User: My target is a cyclic nucleotide-binding domain-containing protein from Chryseobacterium, possibly just one domain of it: MIFNEELLLSLGAEMQTYKANEVIFTEGGQPNYFYQIIHGSVKLNNYQEDGREFIHSVPFKGHCFGETFLFSEVPYPINAIALEDSDILRLPKLKFLAF

The starting design is a 74-residue minibinder: MELKDYVKALEEAKDNLEEFKRIYKEFEKALLKTLEKKGISEKGYESYLIKNGYPIGEVVLKFLERYLLKKAQQ

How does it sit on the target?

Expert: All structures and outcomes here are computed, with no experiment behind them. Binder helix 2 gathers L17, F20, K21 and Y24 around target F71, while its K25 and E28 make polar contacts with the target's S72–E73 loop. On helix 3, K43 forms a salt bridge with target E27, and Y45 and E46 meet target F69. Helix 4 lays L61, L64 and L68 across a hydrophobic patch that includes target F3, F34 and F96. This is our first working design, and each variant is compared with the working design of the moment.

User: Verdict on E28L+L64Y?

Expert: Strongly detrimental in the prediction, with no reliable placement of the binder. Leucine cannot make binder E28's hydrogen bonds to target S72 and the E73 backbone. Tyrosine brings bulk and a hydroxyl to where binder L64 fits among target F3, F34, L70 and F96. Either could be responsible.

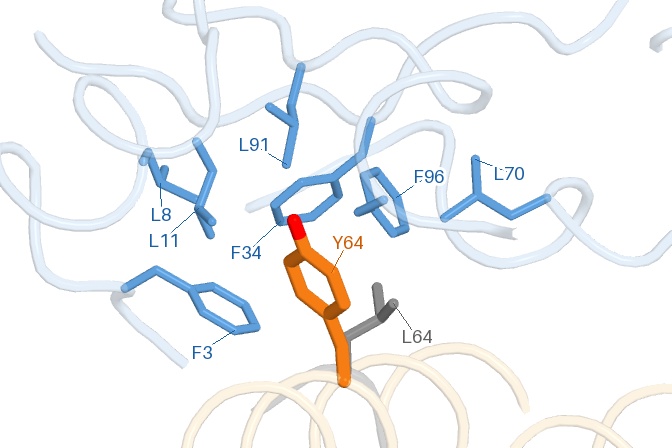
L64Y overlaid on the earlier pose near target F3, F34, L70 and F96, with the old side chain gray, the new one orange and target residues blue. Throughout, dashed lines are the polar contacts of just the one model drawn; a bond that most other predictions lack is treated as absent in the text.

User: Is binding better after Y24V+E65L, or not?

Expert: It's predicted to be far worse, and the binding mode is uncertain. Valine probably cannot span the gap from binder position 24 to target F71 and S72, where tyrosine rests. Leucine looks compatible with target M1 and F3, the neighbors of binder E65, but its own effect is hidden in the pair.

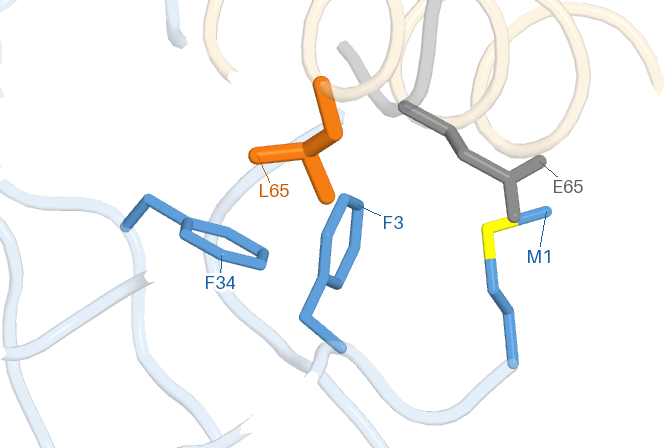
E65L overlaid on the earlier pose beside target M1, F3 and F34.

User: Tell me what E28K+E65Y does to affinity for the target.

Expert: It lowers predicted affinity sharply. No dependable complex emerges, so any reason is an inference. Lysine cannot accept hydrogen bonds from the target's S72–E73 loop as glutamate can, and tyrosine may crowd target M1 and F3.

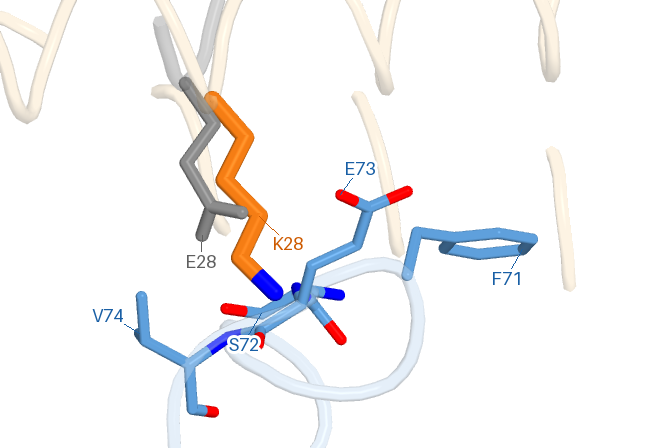
E28K overlaid on the earlier pose beside target S72, E73 and V74.

User: Will the target be bound less tightly after E65F+L68D?

Expert: Yes, much less tightly, as modelled. Binder F65 reaches target F3, L7, L8 and L11, but D68 loses leucine's contact with target F3 and puts a charge against L11 and F96. Burying that carboxylate plausibly costs more than the new ring gains. Binder K43 also loses its hydrogen bonds to target N46 and Y47.

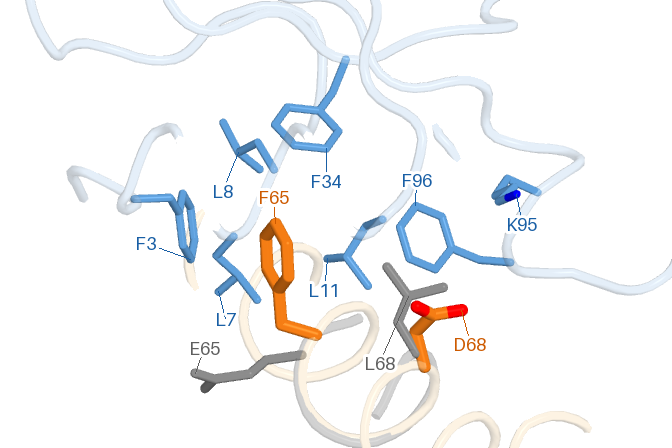
E65F+L68D near target F3, L8, L11 and F96, with the old binder overlaid on the new pose.

User: What's the binding outcome of K21I+V60N?

Expert: A large predicted reduction, without a trustworthy structure. Both original side chains lean on target F71, and binder V60 also meets target E67. Branched isoleucine may fit that ring less well than flexible lysine, while asparagine's amide may be buried without partners.

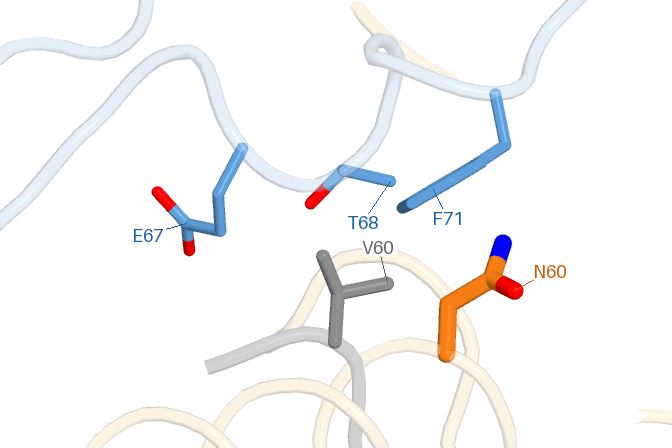
V60N overlaid on the earlier pose near target E67, T68 and F71.

User: Verdict on Y24R+L64Q?

Expert: Highly detrimental by the computation, which leaves the binder's position unresolved. A charge replaces the ring beside target F71, and an amide replaces the leucine among target F3, F34 and F96. Both surfaces probably prefer nonpolar partners.

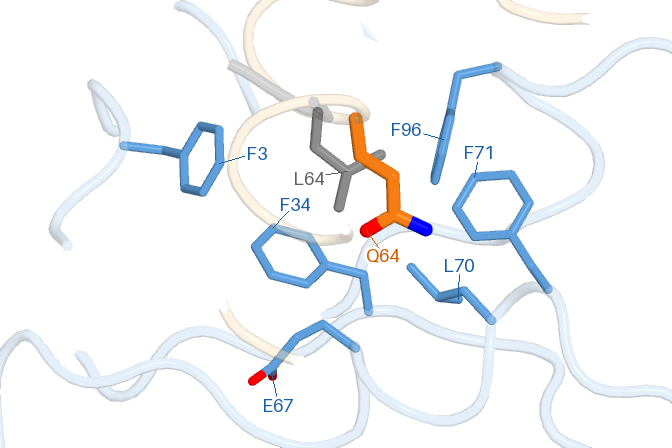
L64Q overlaid on the earlier pose among target F3, F34, L70 and F96.

User: Is binding better after Y45K+V60S, or not?

Expert: It's expected to be much worse, and the new contacts can't be read reliably. The binder gives up a ring against target F69, V74 and P77, along with a valine against target F71. Lost hydrophobic cover is a likely cause.

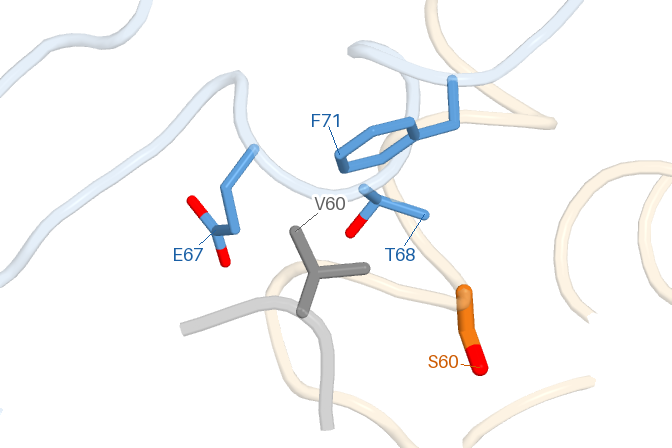
V60S overlaid on the earlier pose near target E67, T68 and F71.

User: Tell me what L64F+K71R does to affinity.

Expert: It lowers the computed affinity. Binder F64 keeps target F3, F34 and F96 but loses L70, suggesting that a flat ring fits differently from leucine. Binder R71 reaches target F99, whereas lysine has no lasting contact. The starting sequence remains the working design.

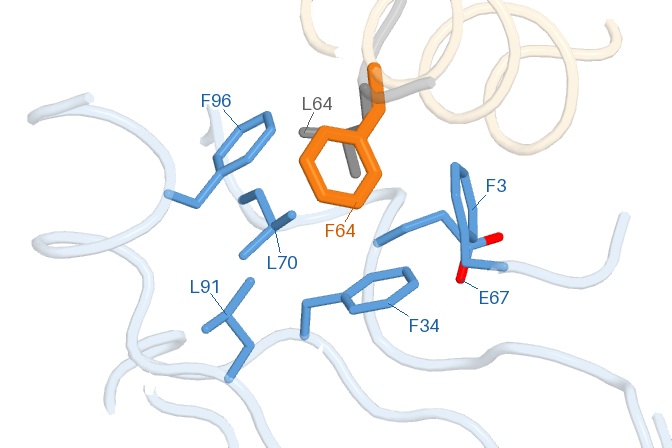
L64F among target F3, F34, L70 and F96.

User: Will the target be bound less tightly after Y24F+L68F?

Expert: No, more tightly in the prediction, so this becomes the working design. Binder F68 retains target F3, L11 and F96 and adds L8 and L91, apparently filling the patch more fully. Binder F24 stays against target F71 and S72 while giving up the hydrogen bond to the target's T68 backbone. Neither edit can be credited alone.

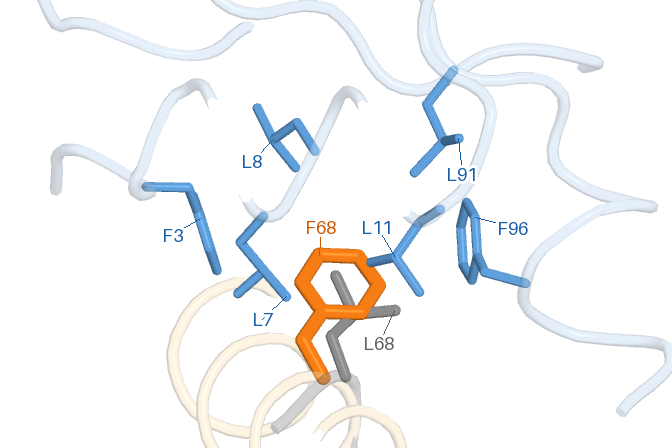
L68F among target F3, L8, L11, L91 and F96.

User: What's the binding outcome of F24Y+L61V?

Expert: A predicted reduction, so neither edit is kept. Tyrosine restores the hydrogen bond to target T68, but the shorter binder V61 lets go of target M1, F34 and C64, keeping F3 and E67. That thinner packing may explain the drop, though the reversion could contribute.

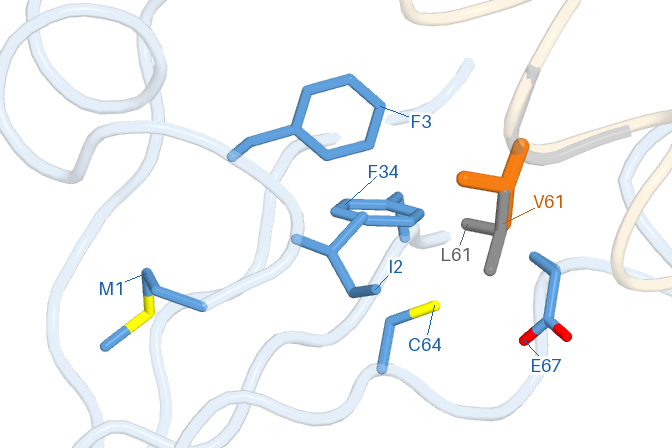
L61V near target M1, F3, F34, C64 and E67.

User: Verdict on E28K+L61M?

Expert: Very detrimental as modelled, and the binder shifts on the target. Binder K28 lies against target F71 without glutamate's hydrogen bonds to the loop, while binder M61 trades target M1 and E67 for L8. Those hydrogen bonds may help hold helix 2 in register.

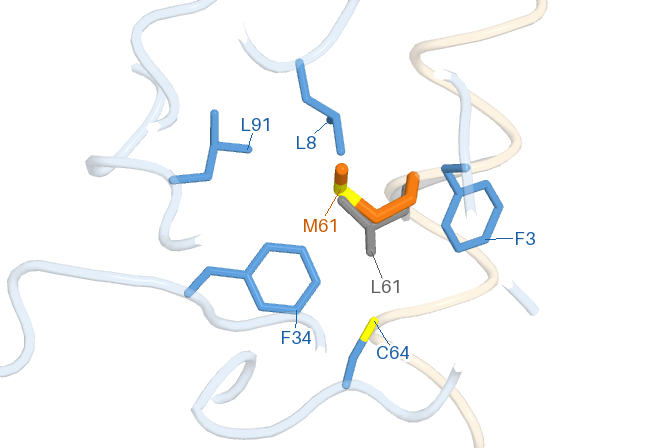
L61M near target F3, L8, F34 and C64, with the old binder overlaid on the new pose.

User: Is binding better after E42R+K43R, or not?

Expert: Better, the prediction says, and both edits join the working design. Binder R43 preserves the salt bridge to target E27 and the hydrogen bond to the Y47 backbone. It now lies against target E27 and N46, though the backbone hydrogen bond to N46 goes. Binder position 42 only grazes target V74 and P77 before and after. Arginine's broad end group at 43 may help, as might the charge reversal at 42.

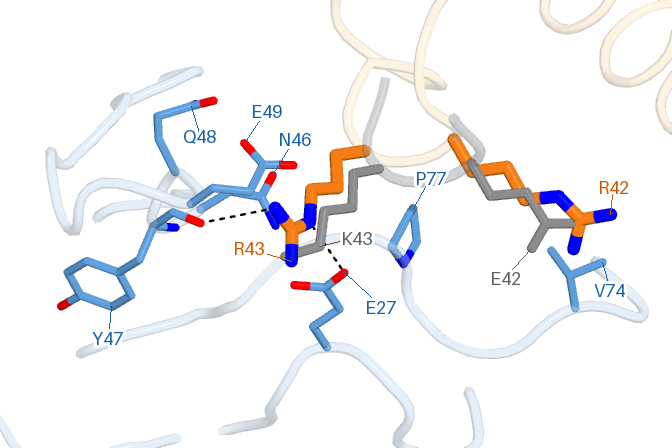
E42R+K43R near target E27, N46, Y47, V74 and P77.

User: Tell me what E46Y+K71I does to affinity.

Expert: It raises predicted affinity, and the working design takes both edits. Binder E46 hydrogen-bonds to target T68 but sits near the like-charged target E67. Tyrosine drops both the bond and the repulsion, keeps target T68 and F69, and extends to L44, H56 and I78. Binder I71 settles against target L11, F96 and F99, where lysine only brushes F96. Either gain in packing could matter.

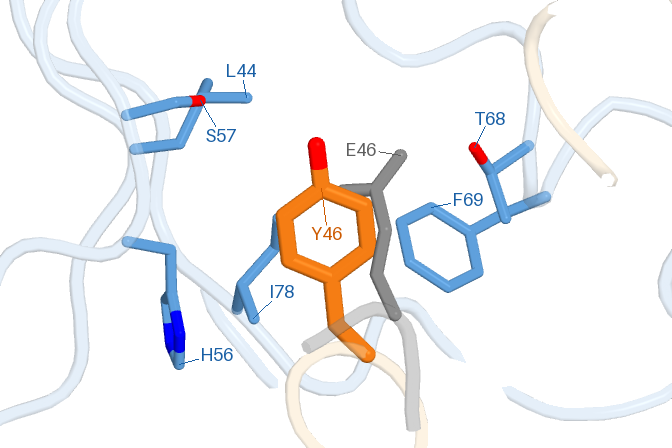
E46Y among target L44, H56, T68, F69 and I78.

User: Will the target be bound less tightly after Y45K+Y67H?

Expert: Yes, less tightly by the computation. Binder K45 still meets target F69 but loses P77, whereas binder H67 keeps tyrosine's packing and backbone hydrogen bond with target F96. That points tentatively to position 45, since aromatic rings stack well on proline.

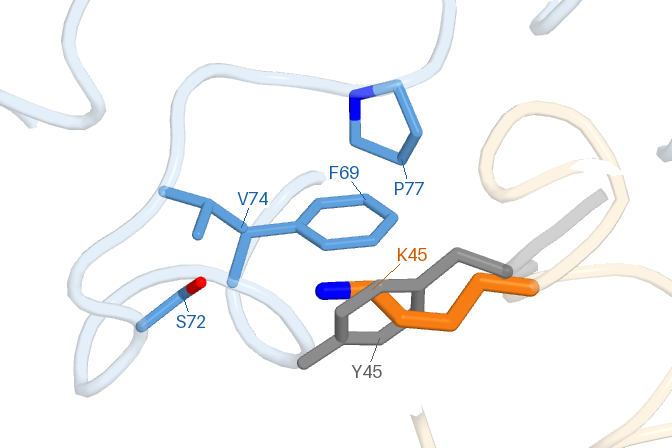
Y45K beside target F69, V74 and P77.

User: What's the binding outcome of L64F+Q74G?

Expert: A steep predicted reduction. Binder F64 keeps leucine's neighbors and adds target E67, yet binder L17 loses target F71, and binder Y46 loses target L44 and T68. The larger ring may disturb the fit elsewhere. The binder's terminal residue 74 makes no persistent contact in either form.

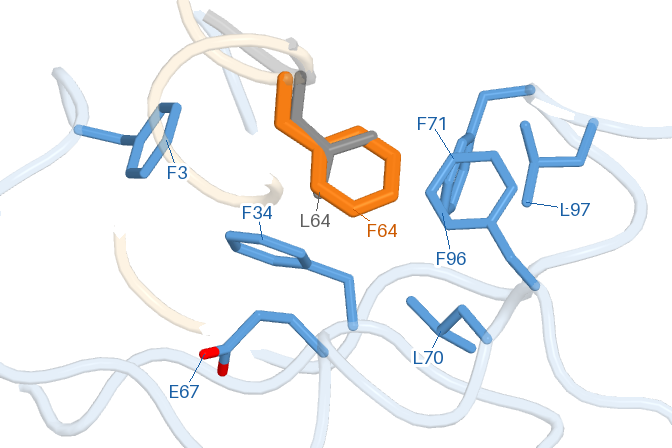
L64F among target F3, F34, E67, L70, F71 and F96.

User: Verdict on L17F+Y46W?

Expert: Severely detrimental in the model. Binder F17 adds target F96 to F71 and L97, but binder W46 loses target L44 and I78, and binder L64 parts from target L70 and F96. The bigger side chains may keep the surfaces from seating together.

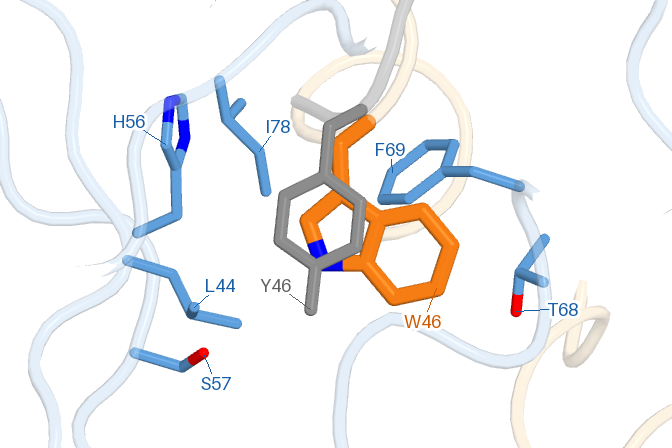
Y46W near target L44, H56, T68, F69 and I78.

User: Is binding better after I56L+F63Q, or not?

Expert: It's computed to be far worse. Binder position 56 touches target T68 with either side chain, but Q63 loses phenylalanine's contact with target F71. Binder L64 also slips off target F3 and F71. Removing the ring seems the likelier cause.

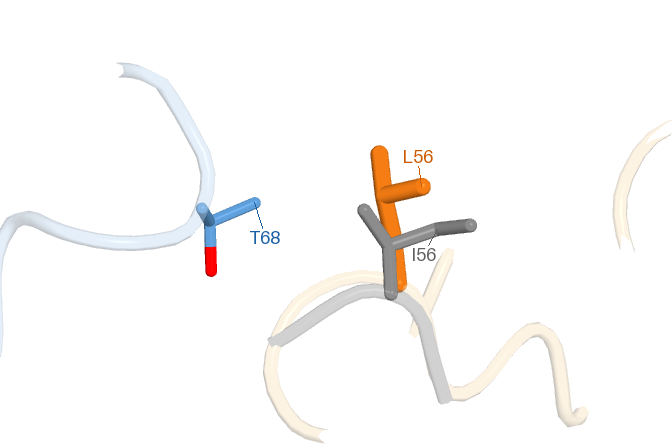
I56L beside target T68.

User: Tell me what Y45H+L61W does to affinity.

Expert: It lowers predicted affinity greatly, so the working design stands. Binder H45 keeps target P77 but loses F69. Binder W61 keeps target M1 and F3 but loses C64 and E67, perhaps because it is too bulky for leucine's place.

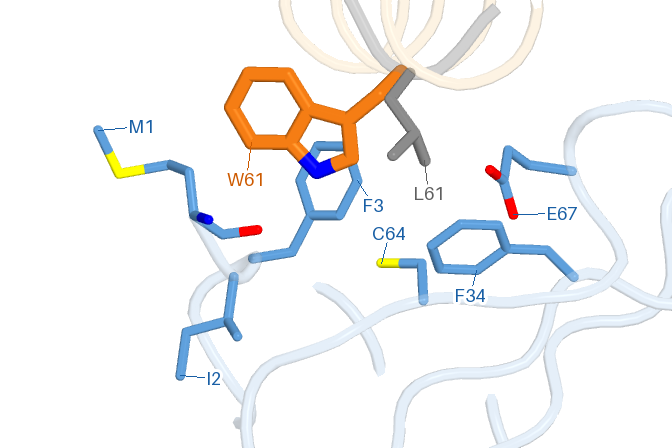
L61W near target M1, F3, C64 and E67.

User: Which design is best overall?

Expert: The one carrying Y24F+E42R+K43R+E46Y+L68F+K71I. Its interface is modelled confidently, and it is predicted to bind far better than the start: MELKDYVKALEEAKDNLEEFKRIFKEFEKALLKTLEKKGISRRGYYSYLIKNGYPIGEVVLKFLERYFLKIAQQ

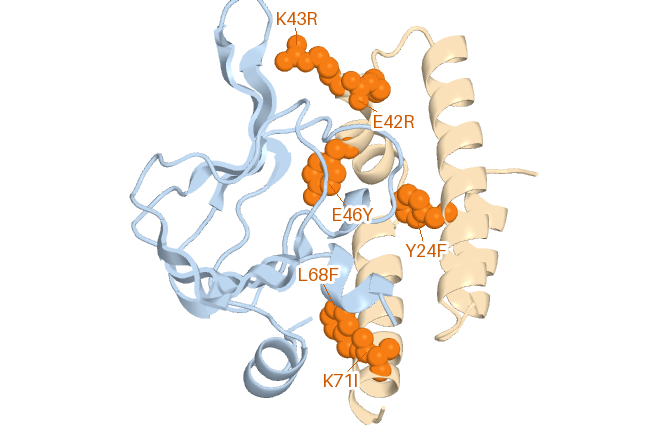
The final complex, with the target pale blue, the binder pale orange and side chains that differ from the start as orange spheres.

User: What does this target want from a binder?

Expert: The predictions favor well-fitted hydrophobic contacts with polar anchors at the edges. Because the edits come in pairs, preferences at single positions are inferences.

On helix 4, they favor leucines at 61 and 64, phenylalanine at 68 and isoleucine at 71, covering the patch around target F3 and F96. Target F71 is best surrounded by nonpolar side chains such as binder L17, F24, V60 and F63. On helix 3, tyrosine at 45 spans target F69 and P77, and tyrosine at 46 reaches target L44, H56 and I78. The favored anchors are binder E28 at the target's S72–E73 loop and binder R43, accompanied by R42, at target E27.

The predictions disfavor charged or polar replacements at binder positions 60, 63, 64 and 68, and giving up E28 or Y45. Size matters too: variants with an aromatic ring at 64, tryptophan at 46 or 61, or the shorter valine at 61 all fare worse.